Client: What is the target, and where does the binder sit on it?

Consultant: It is a prokaryotic-type class I peptide chain release factors domain-containing protein from Rhabditida, possibly just one domain of it. An antibody Fv is modelled against a loop between two strands and the helical stretches nearby. Every structure and binding outcome here is computed, not measured.

Client: The target sequence is: MILKWAMFRRTFATPKQKLKGYKFPEVKKDDCEQKYISGWGPGGQKVNTAQNAVQLTHRPTGTVVKVHESRLLPKNIEIAFDRMKFVLDRQINGENCYEEQLKRLQQAKEVKANKKRDQARREKEVFKKELEEKNIEE

The starting Fv is: VH: QVQLVQSGAEVKKPGASVKVSCKAFGYTFTSHAMHWVRQAPGQGLEWVGWIRPNNGATNYAQKFQGRVTMTRDTSISTAYMELSRLRSDDTAVYYCARNKFKRRIDNAFDYWGQGTMVTVSS VL: DIQMTQSPSSVSASVGDRVTIACRASQSVSSYFNWYQQRPGKAPQLLIYAISNLQSGVPSRFSGSGSGTDFTLTINSLQPEDFATYYCQQGHDIPFTFGGGTKLEIK

Computed backbone of the complex, before any changes:
Amino acid sequence: MILKWAMFRRTFATPKQKLKGYKFPEVKKDDCEQKYISGWGPGGQKVNTAQNAVQLTHRPTGTVVKVHESRLLPKNIEIAFDRMKFVLDRQINGENCYEEQLKRLQQAKEVKANKKRDQARREKEVFKKELEEKNIEE
Amino acid sequence: QVQLVQSGAEVKKPGASVKVSCKAFGYTFTSHAMHWVRQAPGQGLEWVGWIRPNNGATNYAQKFQGRVTMTRDTSISTAYMELSRLRSDDTAVYYCARNKFKRRIDNAFDYWGQGTMVTVSS
Amino acid sequence: DIQMTQSPSSVSASVGDRVTIACRASQSVSSYFNWYQQRPGKAPQLLIYAISNLQSGVPSRFSGSGSGTDFTLTINSLQPEDFATYYCQQGHDIPFTFGGGTKLEIK
């Protein structure tokens, strides 16, 4: 009983749920250098000198991430550390990194879903033709 | 068990290039970064750079940027370091050294090749 | 670049002595700090990693301590095979750098 429920629940797990418990490389705050930079582009008049963009450098690997997706510096810092985690994961784990595993699970899910839709379409077409043949015969 | 075996000594003229190989035995080659470290005669140790064999990513010490190229051939578990535009002060023993850690980002070098003497003389 | 300053540059000691080698980093290297032994004509060998952890096969007479910027390698009861040059190394900031070395000579 309980094993059937556990197996049934696992069958419906999303790709992200199937990767629950994945271990990312640790990104320590003390291992990173943060620089706050202005996000104003060329040609624009510099009316506000707020340094909302962040450049994060991971010292042991030399990896650099730049983030300017929010007007709030603390948010961009949070995004930078999260992004660094994924970049380092890819550098260290390659094809076995979280993003590649997730991509493969999502692709497998799409292939399975496409097979179901194609089968349903073919069955609908067969049924439709059978109805047409009956009406022609009377 | 774990062993790194490097190519033989090289004598080069200034301006030439050298390519040193480092073949790995006894572990999964693609699981550990490979560092290159050199030692001039009678001198200390100097880090040149690293390569990650799984994807080919590299990082070089700034003083070698533009002159060093690190590559690998995963089918034969071999790393390479090529240094171009050689000068007399490039004379050194060049070592490959394995990063101890697979998934930690610490940089300790637990196994070293035997070294390759590169002599640059006119 | 992080400067690694070793002291002393050389030391002469007798079998059975306790020897201490110091290394100072010009800025914090956190726990990314290692010690190597290099015997004449040989490649360096990892002795201690992450400040105080003995590499497999390293005798227990070797120990490491320190934090942040100041680190110490200690050899208790010096043996004849300990004649070598010892290097500290930081693995925190690229380029990774080594100390200048400490040559240990047995009296």
């Amino acid at each position: 009983m309980i094993l059937k429920w556990a197996m049934f629940r696992r069958t419906f797990a999303t790709p992200k749920q199937k990767l629950k418990g994945y271990k990312f490389p640790e990104v320590k705050k003390d291992d990173c250098e943060q620089k706050y930079i202005s996000g104003w582009g060329p040609g624009g008049q510099k009316v506000n000198t707020a340094q909302n963009a962040v450049q994060l450098t991971h010292r042991p690997t030399g990896t650099v991430v730049k983030v300017h997706e929010s007007r709030l510096l603390p948010k961009n810092i949070e995004i930078a550390f999260d992004r660094m985690k994924f970049v380092l994961d890819r550098q260290i784990n390659g094809e076995n990194c979280y993003e590649e595993q997730l991509k493969r699970l999502q692709q497998a899910k799409e292939v399975k879903a496409n097979k179901k839709r194609d089968q349903a379409r073919r069955e609908k077409e067969v049924f439709k033709k059978e109805l047409e043949e009956k009406n022609i015969e009377e | 068990q774990v062993q790194l075996v490097q190519s033989g000594a090289e004598v080069k003229k200034p301006g030439a290039s050298v390519k040193v190989s480092c073949k790995a035995f006894g572990y999964t080659f693609t699981s550990h970064a490979m560092h290159w470290v050199r030692q001039a005669p009678g001198q200390g140790l100097e880090w040149v750079g690293w390569i990650r064999p799984n994807n080919g990513a590299t990082n070089y010490a700034q003083k070698f940027q533009g002159r060093v190229t690190m590559t690998r051939d995963t089918s034969i578990s071999t790393a390479y370091m090529e240094l171009s535009r050689l000068r007399s002060d490039d004379t050194a023993v060049y070592y490959c050294a394995r990063n101890k850690f697979k998934r930690r980002i610490d940089n300790a070098f637990d196994y070293w090749g035997q070294g390759t003497m590169v002599t640059v003389s006119s | 670049d992080i400067q690694m300053t070793q002291s002393p540059s050389s030391v002469s000691a007798s079998v059975g002595d306790r020897v201490t080698i110091a290394c100072r980093a010009s800025q914090s290297v956190s726990s990314y700090f290692n010690w190597y032994q290099q015997r004449p004509g040989k490649a360096p060998q990892l002795l201690i990693y992450a400040i105080s952890n003995l590499q497999s096969g390293v005798p227990s007479r070797f120990s490491g301590s320190g934090s942040g910027t100041d680190f110490t390698l200690t050899i208790n009861s010096l043996q004849p095979e300990d004649f070598a040059t010892y290097y500290c190394q930081q693995g925190h900031d690229i380029p990774f750098t080594f100390g200048g070395g400490t040559k240990l000579e047995i009296k």

I mark binder residues HC for heavy chain or LC for light chain, and number each chain sequentially. The template is the best design so far, initially this Fv. What does LC I94V do to a residue that rests on target T61?

Consultant: It is predicted to diminish binding sharply, leaving no reliable pose. Valine is only one carbon smaller, so the fit against T61 may need isoleucine's full reach.

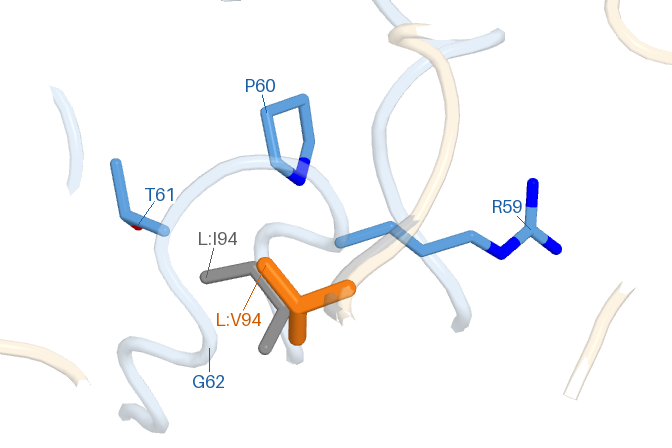
LC I94V beside target R59, P60, T61 and G62, with the old side chain gray, the new one orange and target residues blue. In every panel, a dashed line is a polar contact in that particular model; the text goes by what most predictions agree on, which may be fewer bonds.

Client: HC R52 lies against target I92. How does HC R52Y fare?

Consultant: The predicted effect is strongly negative, and the Fv cannot be placed with confidence. A rigid ring probably cannot follow the surface as arginine's flexible chain does.

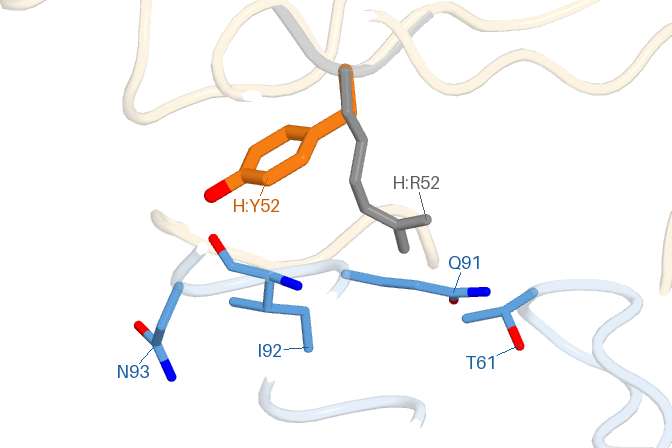
HC R52Y, laid onto the template's pose, near target T61, Q91, I92 and N93.

Client: And LC Y32W? The tyrosine hydrogen-bonds to target D31 and touches both D31 and P60.

Consultant: Predicted binding falls steeply, with no dependable complex. Tryptophan is larger and lacks the hydroxyl, so it may fail to offer D31 a well-placed donor.

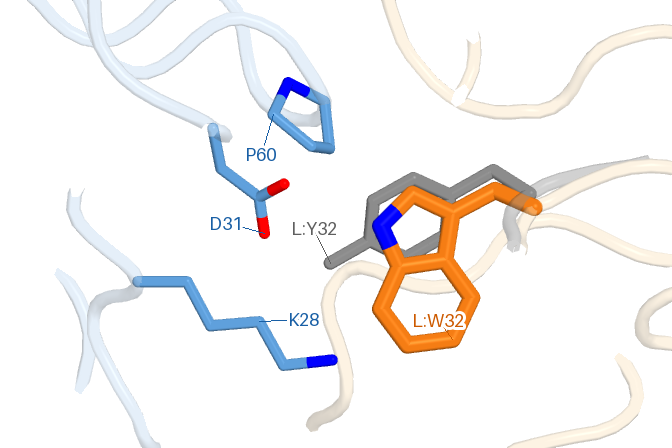
LC Y32W, laid onto the template's pose, near target K28, D31 and P60.

Client: What about LC I94N, at the contact with target T61?

Consultant: This replacement is predicted to diminish binding greatly, and the pose becomes uncertain. A polar amide is probably a poor substitute for isoleucine's nonpolar surface.

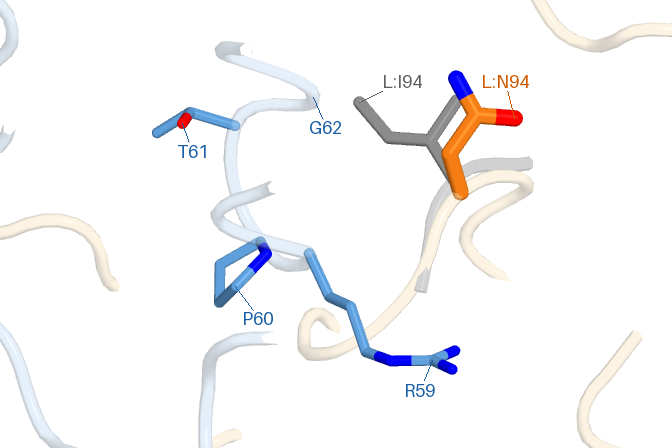
LC I94N beside target R59 through G62.

Client: HC N59 hydrogen-bonds to the backbone of target T61. What happens with HC N59G?

Consultant: The predicted effect is very negative, and no clear pose emerges. Glycine has no side chain to make that bond and may also loosen the binder's backbone.

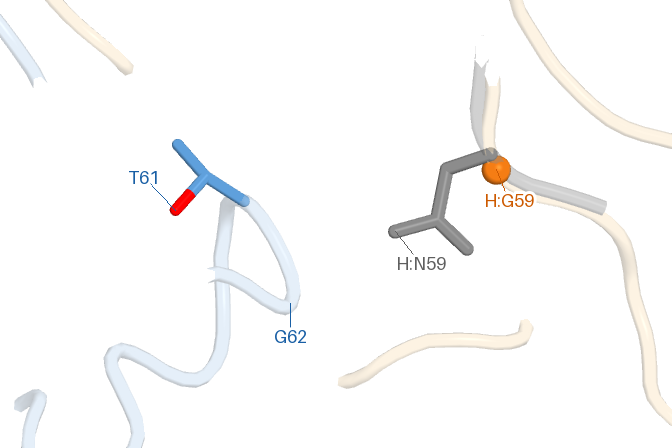
HC N59G beside target T61 and G62.

Client: One design combines HC N54P, HC I105R and LC Q27S. HC N54 bonds to the backbone of target I92, HC I105 rests on target H58, and LC Q27 grazes target R59.

Consultant: Together they are predicted to diminish binding severely, with no trustworthy pose. Proline removes a hydrogen-bonding amide and arginine puts charge into a packing contact, but the blame cannot be assigned to any one replacement.

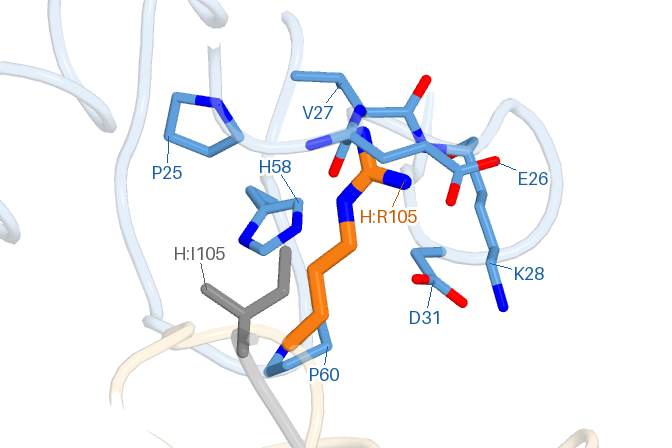
HC I105R, laid onto the template's pose, with target residues including P25, H58 and P60.

Client: HC N55 hydrogen-bonds to the backbone of target Q91. What does HC N55S do?

Consultant: It is predicted to boost binding, and this design becomes the template. Serine keeps the bond and also packs against Q91. HC W50 gains packing and a backbone hydrogen bond at target T61, while HC N54 gains a bond to the backbone of target N93. The shorter side chain may let the loop settle closer.

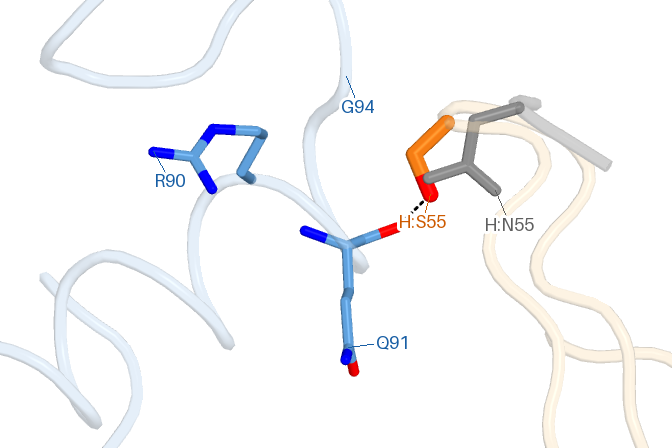
HC N55S beside target R90, Q91 and G94.

Client: How about HC A57N, LC I51A and LC I94T together? HC A57 touches target Q91, LC I51 has no consistent target contact, and LC I94 sits on target T61.

Consultant: The predicted effect is strongly negative, without a reliable pose. The loss of LC I94 is a plausible cause, given the single replacements there, though the other two may contribute.

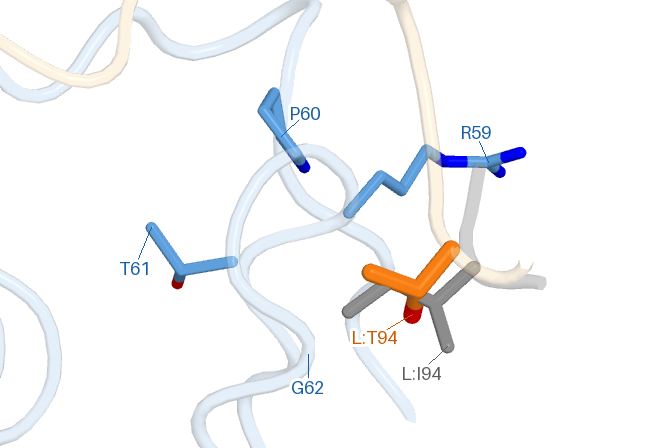
LC I94T, laid onto the template's pose, near target R59 through G62.

Client: Another design has HC S55E, LC Y32D and LC I94L. The old residues contact target Q91, target D31 and P60, and target T61, respectively.

Consultant: It is predicted to diminish binding greatly, and its placement is unresolved. An aspartate facing target D31 could be repelled, but this combination does not isolate that effect.

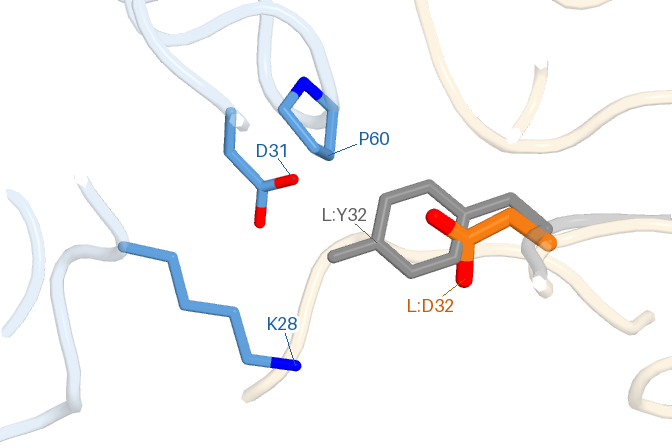
LC Y32D, laid onto the template's pose, near target K28, D31 and P60.

Client: What of HC K102G, LC S30R and LC H92Y? In the template, HC K102 grazes target I92, LC S30 has no steady partner, and LC H92 only brushes target D30, D31, R59 and P60.

Consultant: The predicted effect is positive, so all three join HC N55S in the template. LC R30 forms salt bridges with target D30 and D31 and packs against D30. LC Y92 bonds to the backbone of target D30 and rests on R59, while HC G102 still just grazes target I92. Hydrogen bonds from HC W50, HC N59 and HC R103 to the target backbone are lost. The new light-chain contacts plausibly outweigh them, although no replacement can be credited alone.

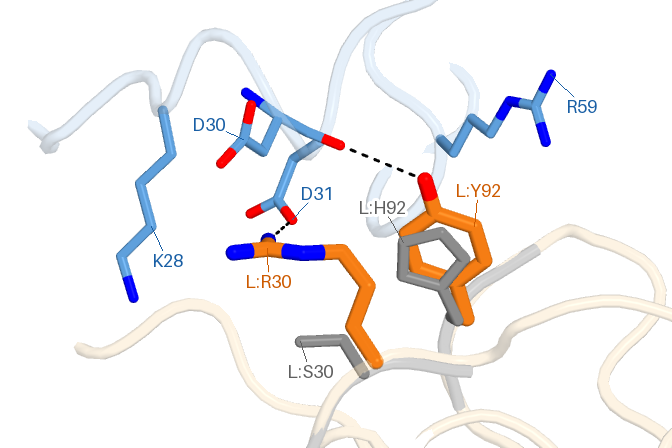
LC H92Y and LC S30R beside target K28, D30, D31 and R59.

Client: LC D93 lies against target R59. What does LC D93E change?

Consultant: The predicted effect is about neutral, and the template keeps aspartate. Glutamate retains the packing and adds a salt bridge to R59, while HC N59 and HC R103 regain bonds to the target backbone. These contacts do not explain the lack of improvement.

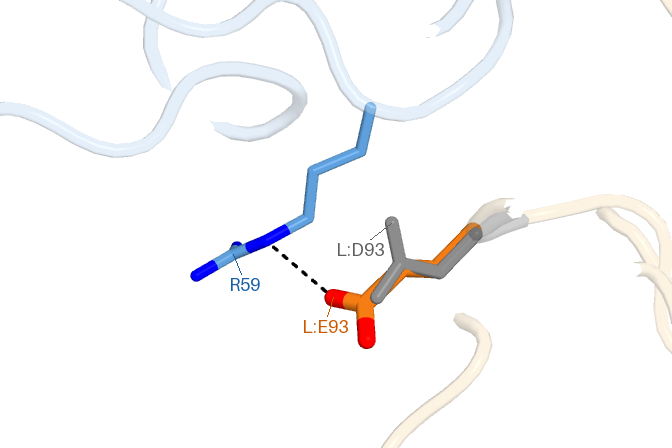
LC D93E beside target R59.

Client: HC R52 now packs against target Q91 and I92. How does HC R52W fare?

Consultant: It is predicted to diminish binding. Tryptophan touches both residues too, but HC N54 loses its bond to the backbone of target I92, and HC I105 trades contact with target H58 for I92. The ring seems to preserve local packing at its neighbours' expense.

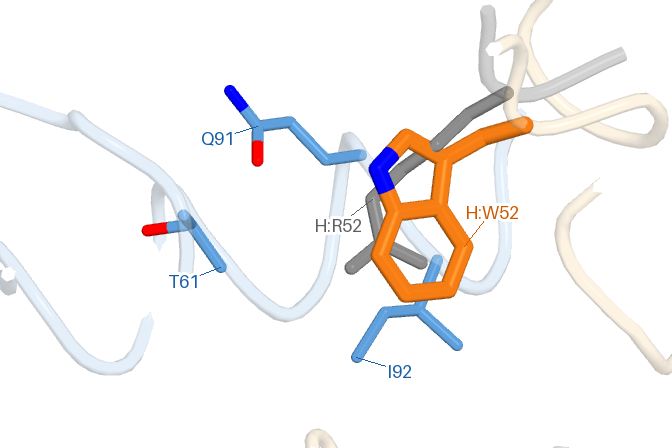
HC R52W beside target T61, Q91 and I92.

Client: And HC R52S, at those same contacts?

Consultant: The predicted effect is strongly negative, with no convincing pose. Serine is probably too short to cover target Q91 and I92.

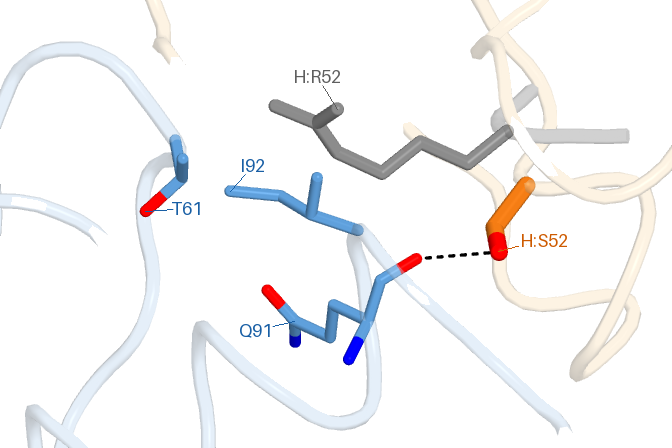
HC R52S beside target T61, Q91 and I92.

Client: What about HC R52V there?

Consultant: Predicted binding drops far below the template's. Valine scarcely reaches target Q91, HC N54 loses its bond to target I92, and HC A57 comes off Q91. Taken together, the replacements here suggest that this position needs both length and flexibility, and perhaps the charge.

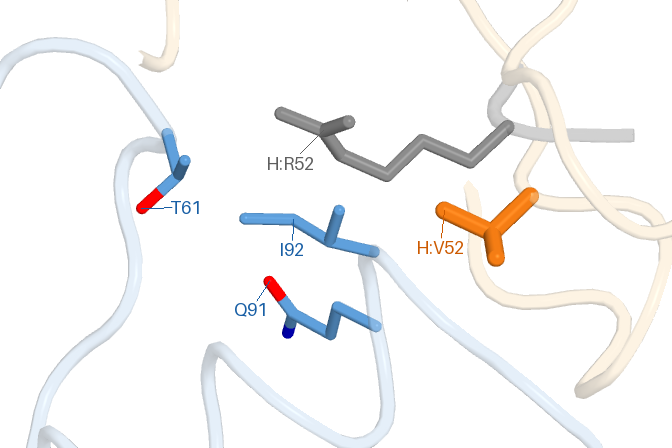
HC R52V beside target T61, Q91 and I92.

Client: HC N107 hydrogen-bonds to the backbone of target P60. What follows from HC N107D?

Consultant: It is predicted to diminish binding sharply, leaving the pose in doubt. Proline's backbone offers only a carbonyl acceptor. Asparagine can donate to it and charged aspartate cannot, which likely accounts for the loss despite their similar shapes.

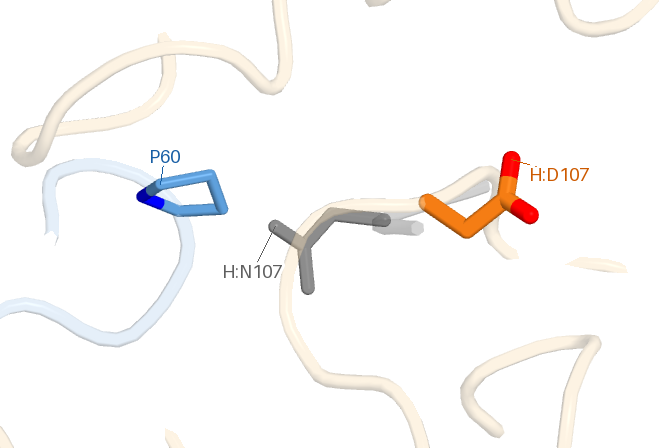
HC N107D, laid onto the template's pose, near target P60.

Client: HC I105 touches target H58, P60 and T61. What does HC I105F do?

Consultant: The predicted effect is positive, and the replacement enters the template. Phenylalanine keeps those contacts and extends to target P25, L88 and I92. HC W50 and HC R103 recover their bonds to the target backbone, though LC Y32 comes off target P60. The ring appears to fill a largely nonpolar hollow that isoleucine only partly occupies.

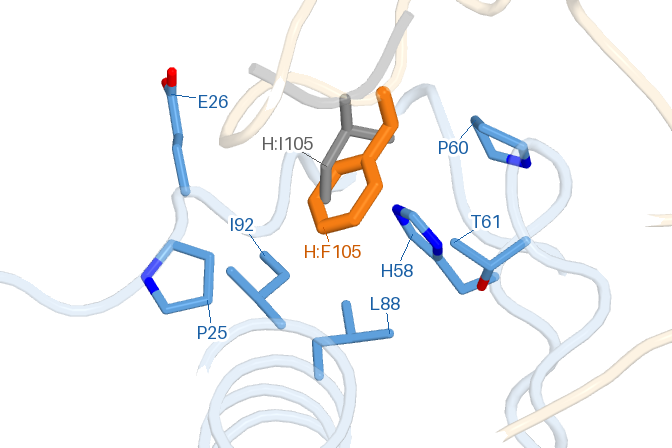
HC I105F among target P25, H58, P60, T61, L88 and I92.

Client: Consider HC S55L, HC G102W and LC D93Q together. HC S55 packs and hydrogen-bonds at target Q91, HC G102 grazes target I92, and LC D93 now has a salt bridge as well as packing with target R59.

Consultant: This design is predicted to diminish binding. HC L55 leaves target Q91 for R90 and G94, HC W102 only skims target I92 and N93, and LC Q93 swaps the salt bridge for a hydrogen bond. HC R52 also loses target I92, and HC N54 loses target N93. New hydrogen bonds from HC N54 and HC R103 apparently fail to compensate, but the three replacements' effects cannot be separated.

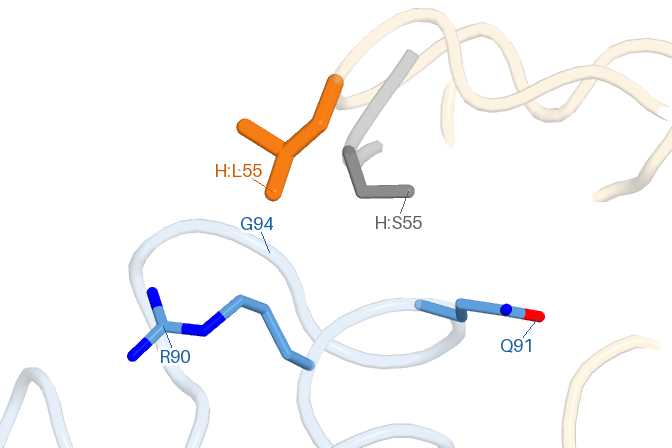
HC S55L beside target R90, Q91 and G94.

Client: Which design ranks highest overall?

Consultant: The one carrying HC N55S, HC K102G, HC I105F, LC S30R and LC H92Y. It is predicted to bind far better than the start, with a confidently modelled interface.

Its sequence is: VH: QVQLVQSGAEVKKPGASVKVSCKAFGYTFTSHAMHWVRQAPGQGLEWVGWIRPNSGATNYAQKFQGRVTMTRDTSISTAYMELSRLRSDDTAVYYCARNKFGRRFDNAFDYWGQGTMVTVSS VL: DIQMTQSPSSVSASVGDRVTIACRASQSVRSYFNWYQQRPGKAPQLLIYAISNLQSGVPSRFSGSGSGTDFTLTINSLQPEDFATYYCQQGYDIPFTFGGGTKLEIK

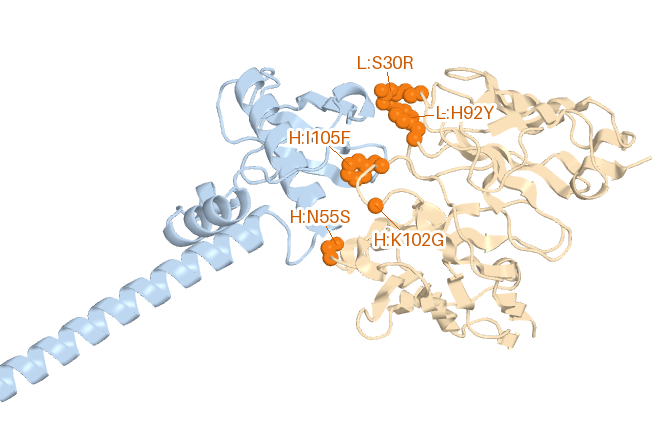
The whole final complex, with the target pale blue, the binder pale orange and side chains that differ from the start as orange spheres.

Client: So what does this target want from a binder?

Consultant: The predictions favor a nonpolar centre, with phenylalanine at HC 105 reaching target P25, H58, L88 and I92, and isoleucine at LC 94 against target T61. Around it, they favor hydrogen bonds to the target backbone: HC N107 to P60, HC W50 and HC N59 to T61, HC N54 to I92 and N93, and a small serine at HC 55 to Q91. The long HC R52 lies across target Q91 and I92.

On the light-chain side they favor complementary charges and donors: LC R30, LC Y32 and LC Y92 at target D30 and D31, and either acidic residue at LC 93 facing target R59. Support for LC R30 and LC Y92 comes only as a set with HC G102.

They disfavor smaller or polar residues at LC 94, short or aromatic ones at HC 52, tryptophan at LC 32, glycine at HC 59 and aspartate at HC 107.